Interviewer: The starting design is a 91-residue minibinder against an archaeal HTH arsR-type domain-containing protein.

Target: MVQQIILRNLEKPQIKSLEEDLLWFCDSFGFSSGRDTENTANKIIFSLLEKLSNDELSSTEYLAEDLDMKIPRINHHLRNLNDSGLLYRKKRLIYLRGGSLKAAVKEMRKDSERILDELENIAEEIDSMMGLKNR

Starting design: DDDDDASSKAFMDMEITESPSKDGKKRDYKVVLNLSSPDGKFSSRQRRKLFQFAFVMQILLQELPDMSPEDAQKQMALMQALAQAFNRILN

Here is the predicted structure of the unmutated complex.
């Protein structure tokens, strides 16, 4: 079976609104890939931010009720968001990594730097096998 | 039926396509990353790495329309080489 991420060239929204900014954010990180024609990732993130603005955390059950969606559908998107490094779960509550959207993006940047470090190690191994550092 | 626990060895394939924008003013690019495995299951670690790679690809993808066609072809070849190297660290 296959998991798929689709990335496209992005243009910043021409109309400044929270909804358009969240759509652009989700598209930038591939959260809307595949069959998310109703922008479910956007709705989940907005609901989490709304709760957090009231110093409250959310749960899968709350999201399902708030968004009028079945729990398996919510869990699908939460798994993707968790795998991306944006959020995590602890004791049935959902947390933005680092405590805010900006902080979560900073952590995701650090994760991407680690992937580049690993690829650099492979490049060094190839150089060594090809003798590019010797003679 | 359960969560994404352990999984077998996975493979990632990347496709890059170029098309003109609808008004023909610029080139639009799309990158599709496909993660596959024999049992159709993936670990959280494998999926996390796929997203990390996707973020790097988004950065490189975003530059392509602003490059000359010759330079864009070189960068797409780089992206494909990075995709091949990624398979060595995915598991």
């Amino acid at each position: 079976m296959v998991q798929q991420i689709i990335l496209r060239n992005l243009e910043k929204p021409q109309i400044k609104s929270l909804e358009e900014d969240l759509l652009w954010f989700c598209d930038s990180f591939g959260f809307s890939s595949g069959r998310d024609t109703e922008n479910t990732a956007n709705k989940i993130i907005f609901s989490l931010l709304e709760k957090l603005s009231n110093d409250e955390l959310s749960s899968t059950e709350y999201l399902a009720e708030d968004l009028d969606m079945k729990i398996p559908r919510i869990n699908h998107h939460l798994r993707n968001l968790n795998d991306s490094g944006l959020l995590y779960r602890k004791k049935r509550l959902i947390y933005l990594r680092g405590g805010s959207l900006k902080a979560a993006v900073k952590e995701m940047r650090k994760d991407s730097e680690r992937i580049l470090d690993e690829l650099e190690n492979i490049a060094e191994e190839i150089d060594s096998m090809m003798g590019l550092k010797n003679r | 039926d359960d969560d994404d626990d352990a999984s077998s060895k996975a493979f990632m394939d990347m496709e890059i396509t170029e098309s003109p924008s609808k008004d023909g003013k610029k080139r639009d690019y799309k990158v599709v990353l496909n993660l596959s495995s024999p049992d159709g299951k993936f670990s959280s670690r494998q999926r996390r790495k796929l997203f990390q790679f996707a973020f790097v690809m988004q950065i490189l993808l975003q530059e392509l329309p602003d490059m000359s066609p010759e330079d864009a072809q070189k960068q797409m070849a780089l992206m494909q080489a990075l995709a091949q190297a990624f398979n060595r660290i995915l598991n």

How does it sit?

Designer: The binder's second strand pairs with the target's N-terminal strand. Its first helix lies across that strand and the target helices bearing Asp83 and Ile115, while its second helix reaches target Ile122 and Glu125. These structures, and every effect on binding, are computed from a model of the interface rather than measured.

Interviewer: Binder Asn34, on the pairing strand, touches target Val2 and hydrogen-bonds to Gln4. How is binding affected by N34T?

Designer: Positively, in the prediction, so this becomes the working design. Threonine keeps both contacts and also rests against target Gln4. Its branched side chain favors strands, which may steady the pairing.

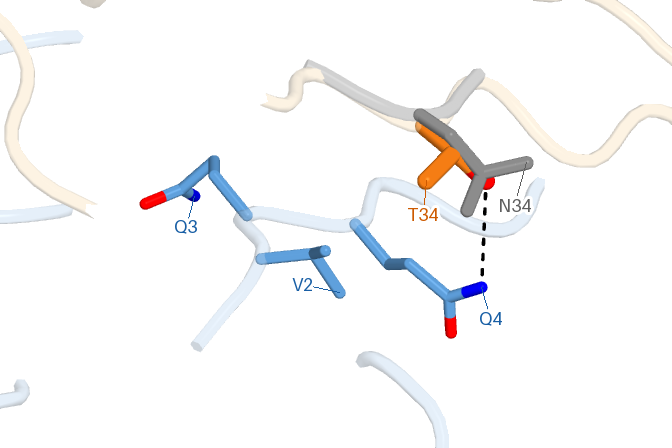
N34T beside target Val2, Gln3 and Gln4, with the old side chain gray, the new one orange and target residues blue. The close-ups each come from a single predicted structure, whose polar contacts are dashed; the text follows the consensus of the predictions, so the two can differ.

Interviewer: Binder Phe51, in the first helix, lies among target Ile5, Asn80, Asp83 and Ser84. How does the F51S candidate compare with the working design in affinity?

Designer: It is predicted to fall short and is dropped. Serine reaches only target Ser84, probably leaving empty the space the ring filled.

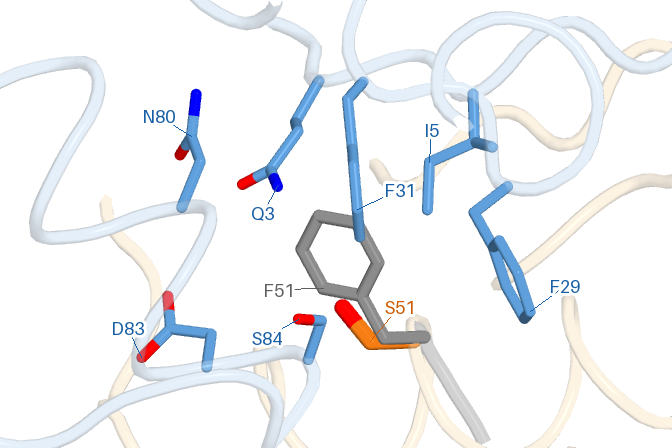
F51S with target Ile5, Asn80, Asp83 and Ser84.

Interviewer: Binder Phe51's neighbor, Gln52, touches target Asp111 and Ile115. Should F51W with Q52A be considered a gain-of-binding candidate?

Designer: Yes, it gains predicted binding, and both replacements stay. Tryptophan keeps the old ring's partners and adds target Gly30 and Phe31. Alanine retains target Asp111, loses Ile115 and has a backbone hydrogen bond to Ser112. Fuller packing by the larger ring is plausible, but neither replacement can be credited alone.

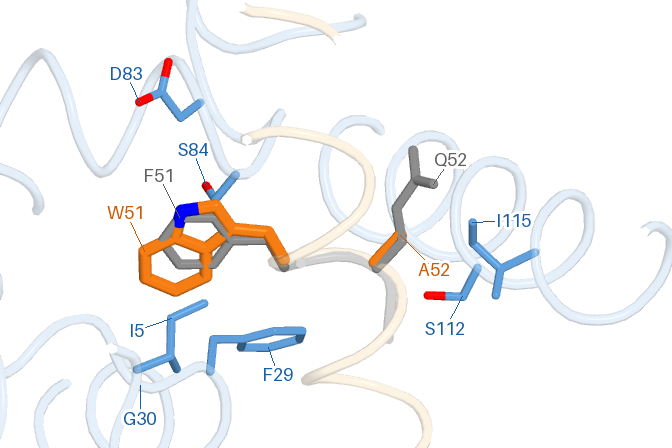
F51W and Q52A with target Ile5, Gly30, Asp83, Ser84 and Ser112.

Interviewer: Binder Leu50 leans from the same helix onto target Gln3 and Ile5. In which direction does L50F push binding?

Designer: Upward, as modelled, and it is kept. Phenylalanine has the same partners, so no new contact explains the gain, though its broad ring may cover the target strand better.

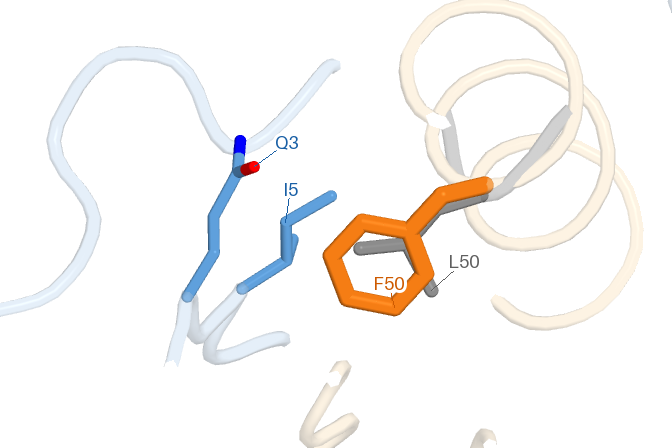
L50F against target Gln3 and Ile5.

Interviewer: Binder Asp28, on the pairing strand, only grazes target Asn9. Does D28N improve or worsen binding?

Designer: Neither; the prediction looks neutral, so aspartate stays. Asparagine is just as peripheral, suggesting that the charge matters little here.

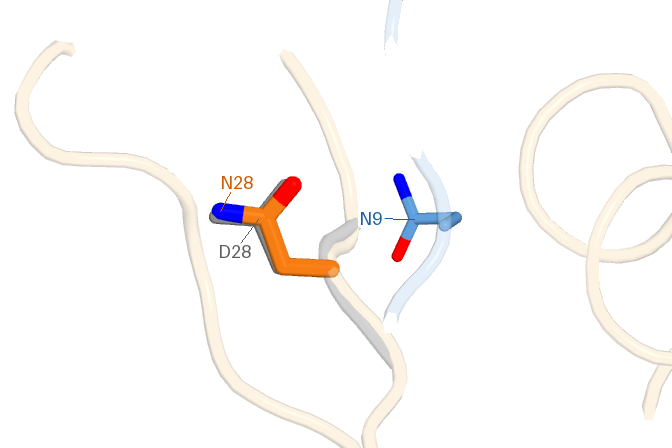
D28N near target Asn9.

Interviewer: Binder Val31 pairs backbones with target Leu7. Binder Arg47, Arg48 and Arg88 form salt bridges with target Asp83, Asp111 and Glu125, respectively. Does combining V31W, R47Y, R48D and R88N disrupt association?

Designer: Yes, predicted association is severely disrupted, and the candidate is discarded. The binder cannot be placed reliably, so its new contacts are unknown. Removing three arginines that face acidic residues is a likely cause, although the bulky tryptophan could contribute.

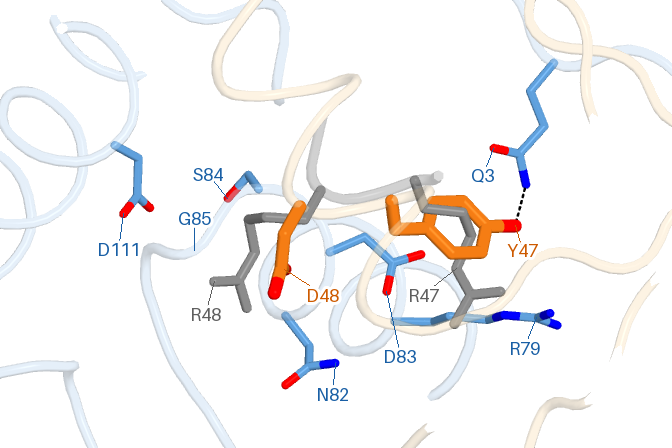
R48D and R47Y with target Arg79, Asn82, Asp83 and Asp111.

Interviewer: Binder Tyr29 holds target Asn9 through backbone hydrogen bonds, while binder Thr34 meets target Val2 and Gln4. How is binding affected by Y29Q with T34M?

Designer: It isn't, really, in the prediction, and neither is adopted. Glutamine trades backbone pairing for a side-chain hydrogen bond to target Asn9. Methionine keeps target Val2 but loses Gln4. Extra packing elsewhere along the strand may offset the losses.

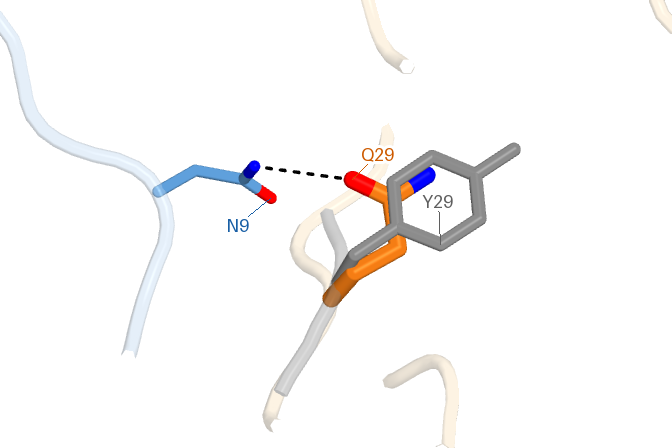
Y29Q beside target Asn9.

Interviewer: Binder Asp28 skirts target Asn9, and binder Arg47 bridges to target Asp83 near the positive Arg79. How does D28E with R47K compare with the working design?

Designer: Its predicted affinity matches closely, so nothing changes. Glutamate remains marginal, while lysine preserves the salt bridge. Either positive side chain seems able to serve target Asp83.

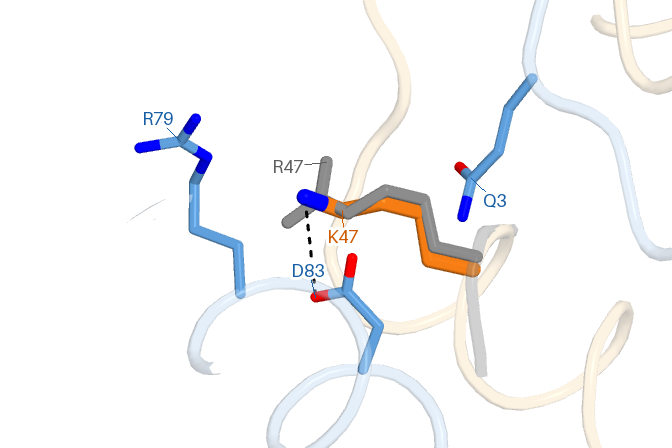
R47K with target Gln3, Arg79 and Asp83.

Interviewer: Binder Trp51 contacts target Ile5, Gly30, Phe31, Asn80, Asp83 and Ser84. Is W51N a gain-of-binding replacement?

Designer: No, it loses predicted binding, and tryptophan stays. Asparagine reaches only target Asp83 and Ser84. Like serine, it appears too small and polar for the hydrophobic part of this pocket.

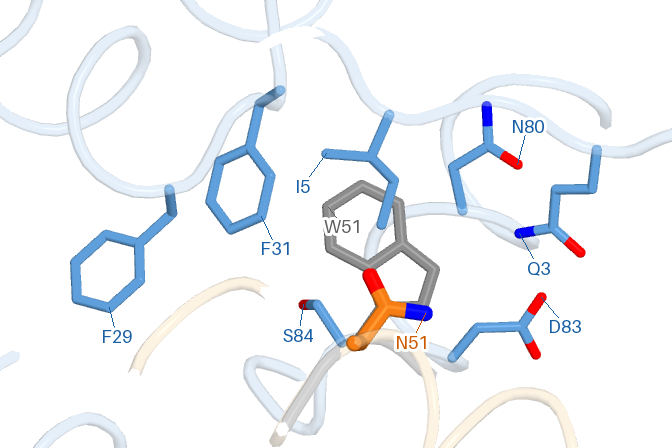
W51N with target Ile5, Phe31, Asn80, Asp83 and Ser84.

Interviewer: Binder Lys49 touches target Ile115 and bridges to Glu118. Binder Ile89, in the second helix, meets target Ile115, Glu118, Leu119 and Ile122. Which way does K49V with I89L push binding?

Designer: Sharply downward in the model, so both are rejected. Valine keeps target Ile115 but cannot form the salt bridge, and leucine loses target Ile115 and Ile122. Lost charge pairing, poorer fit or both could be responsible.

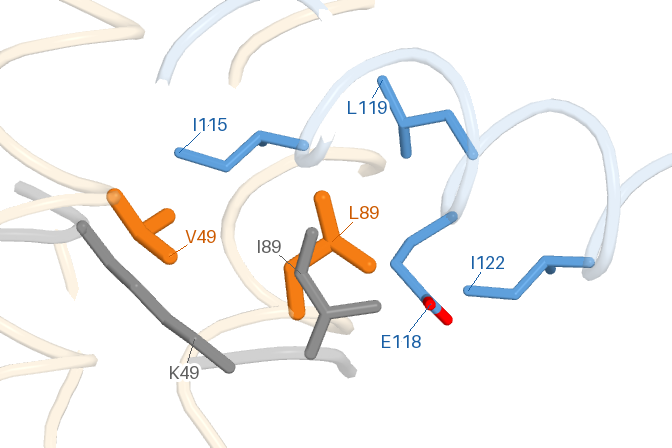
I89L and K49V with target Ile115, Glu118, Leu119 and Ile122.

Interviewer: Binder Leu33 pairs backbones with target Ile5 and rests against it. Does L33M improve or worsen binding?

Designer: Neither; it is computed as neutral, and leucine stays. Methionine loses that packing but keeps the backbone hydrogen bond, so another flexible hydrophobic residue seems acceptable.

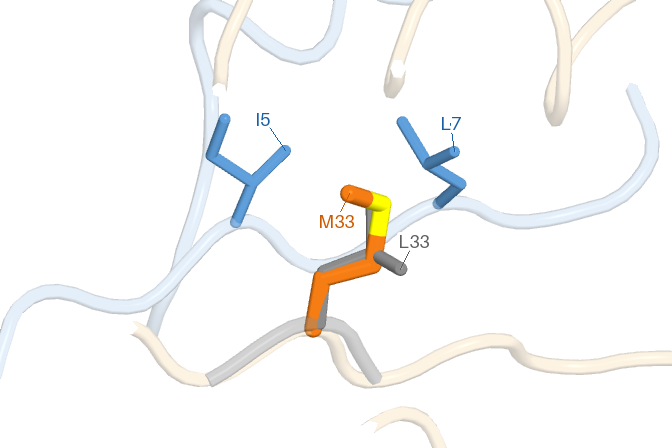
L33M beside target Ile5 and Leu7.

Interviewer: Binder Lys30 lies against target Ile6 and the like-charged Arg8, and binder Ser36 touches target Val2. Binder Phe42, in a loop, grazes target Met1 and Gln3, while binder Phe55 contacts target Phe29, Ser84 and Met108. Do K30E, S36P, F42L and F55T together disrupt association?

Designer: No, predicted association is promoted, and all four join the working design. Glutamate keeps the packing and forms a salt bridge with target Arg8. The other three new residues make little contact. Binder Ser37 now pairs backbones with target Met1, though binder Thr34 loses its contacts. Turning repulsion into attraction and extending the pairing may both help, but no replacement is isolated.

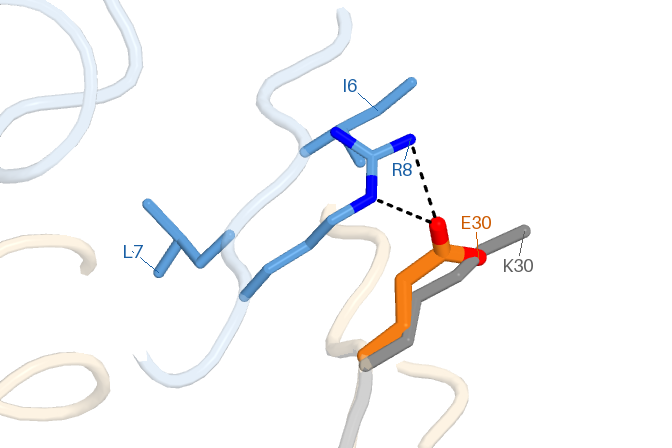
K30E with target Ile6, Leu7 and Arg8.

Interviewer: Binder Leu33 now meets target Ile5 only through the backbone. How is binding affected by L33K?

Designer: Negatively, by prediction, so it is dropped. The backbone bond survives, and the contacts don't explain the loss. Since methionine is tolerated, a charge may be unwelcome here.

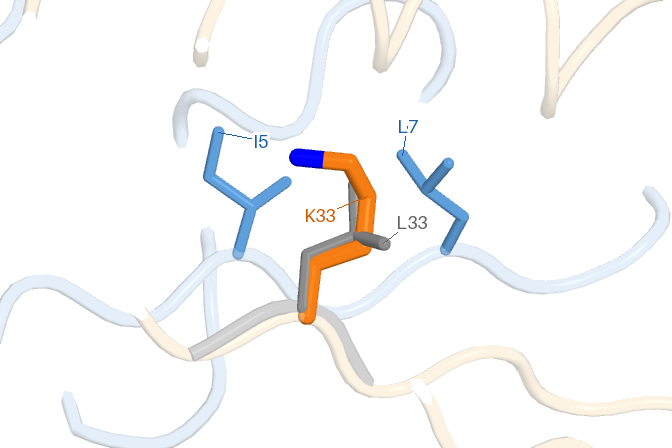
L33K beside target Ile5 and Leu7.

Interviewer: Binder Val56, in the first helix, touches target Leu116. How does the V56I candidate compare with the working design?

Designer: It matches closely in predicted affinity, and valine stays. Isoleucine also reaches target Ser112 and Ile115, but that extra contact apparently adds little.

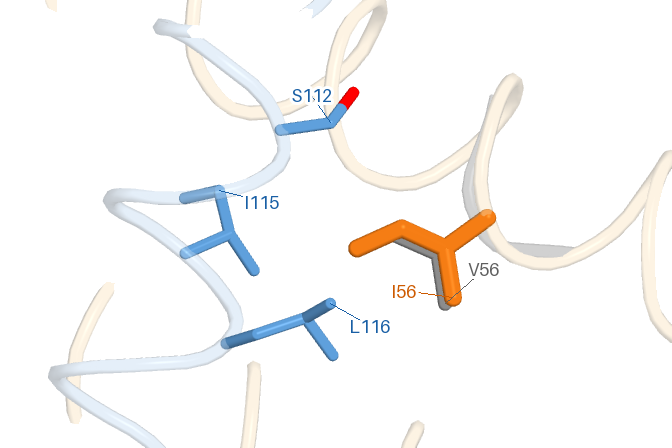
V56I with target Ser112, Ile115 and Leu116.

Interviewer: Binder Leu82, in the second helix, just brushes target Leu119. Should L82I count as a gain of binding?

Designer: No, the computed effect is neutral, and it isn't kept. Isoleucine makes equally faint contact, so the change in branching probably matters little.

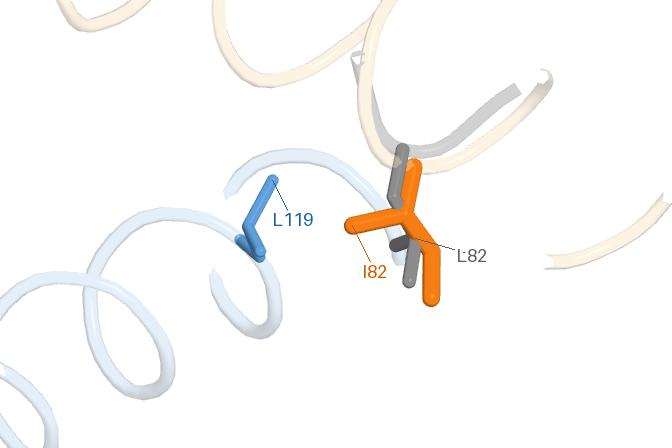
L82I near target Leu119.

Interviewer: In the binder's first helix, Phe50 covers target Gln3 and Ile5, Phe53 grazes target Ile115, Leu61 meets target Leu7 and Arg8, and Gln62 touches target Asn9 and hydrogen-bonds to Leu10's backbone. In which direction do F50L, F53S, L61F and Q62N push binding?

Designer: Far downward, as modelled, and none is retained. Binder Leu50 has no stable contact, while Ser53 and Asn62 only skim the target. Binder Phe61 adds target Asn9, but the second helix loses target Ile122 and Glu125. Undoing the favorable L50F and shortening the glutamine may contribute, though the effects can't be separated.

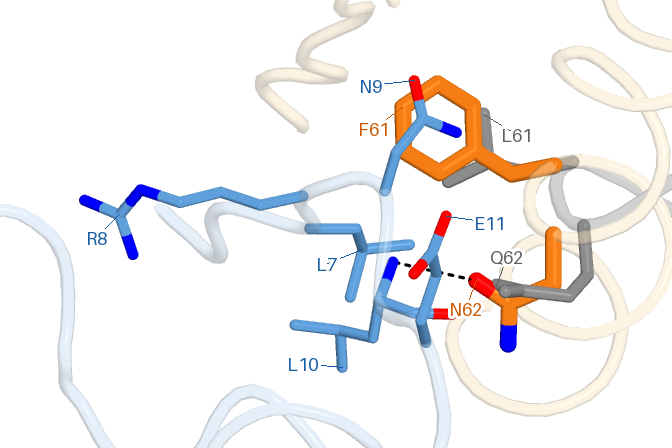
L61F and Q62N with target Leu7, Arg8, Asn9 and Leu10.

Interviewer: With binder Leu61 resting on target Leu7 and Arg8, does L61E improve or worsen binding?

Designer: It worsens predicted binding, so leucine stays. Glutamate keeps both partners and adds a backbone hydrogen bond to target Asn9, so the contacts alone don't account for it. Burying a charge against target Leu7 may be costly, and no salt bridge to Arg8 appears.

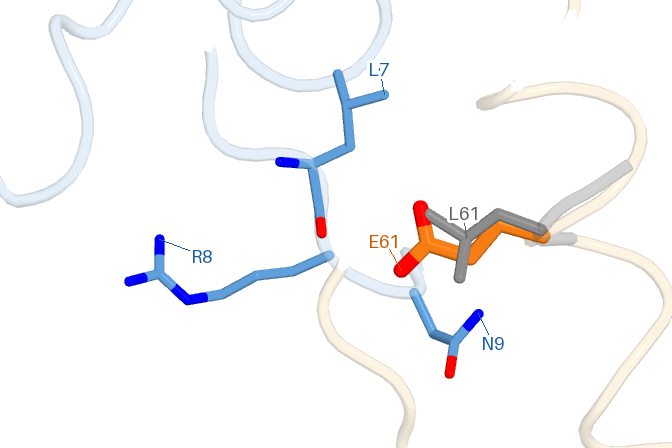
L61E with target Leu7, Arg8 and Asn9.

Interviewer: Which design is best overall?

Designer: The one carrying K30E, N34T, S36P, F42L, L50F, F51W, Q52A and F55T. It is predicted to bind far better than the start, with a confidently modelled interface.

Final design: DDDDDASSKAFMDMEITESPSKDGKKRDYEVVLTLPSPDGKLSSRQRRKFWAFATVMQILLQELPDMSPEDAQKQMALMQALAQAFNRILN

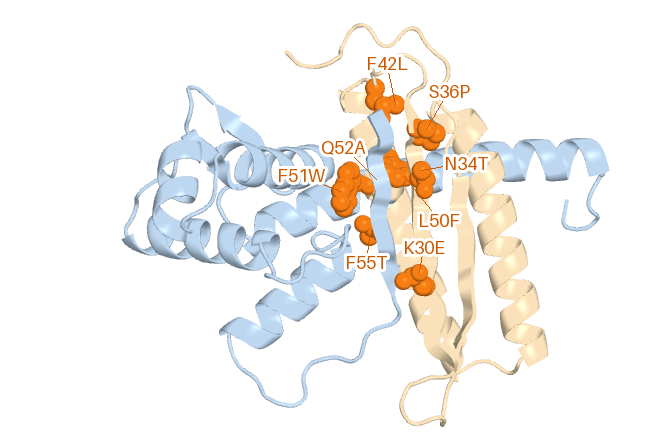
The whole final complex, with the target pale blue, the binder pale orange and side chains that differ from the start as orange spheres.

Interviewer: What does this target want from a binder?

Designer: The predictions favor a binder strand, residues 29 to 37, whose backbone pairs along target Met1 to Asn9, probably helped by an acidic residue at binder position 30 facing target Arg8. They favor large aromatics in the binder's first helix: Phe50 over target Gln3 and Ile5, and Trp51 in the pocket lined by target Ile5, Phe31 and Ser84. Binder positions 33 and 61 appear to prefer hydrophobic side chains.

They also favor keeping positive residues at binder positions 47, 48, 49 and 88, opposite target Asp83, Asp111, Glu118 and Glu125, along with binder Ile89 against target Ile122 and binder Gln62 at target Leu10. That evidence comes from combined replacements, so each position's share is uncertain.

They argue against small polar residues at binder position 51, lysine at 33, glutamate at 61, and stripping away the salt bridges. Conservative replacements at the binder's fringe positions 28 and 82 are expected to change little.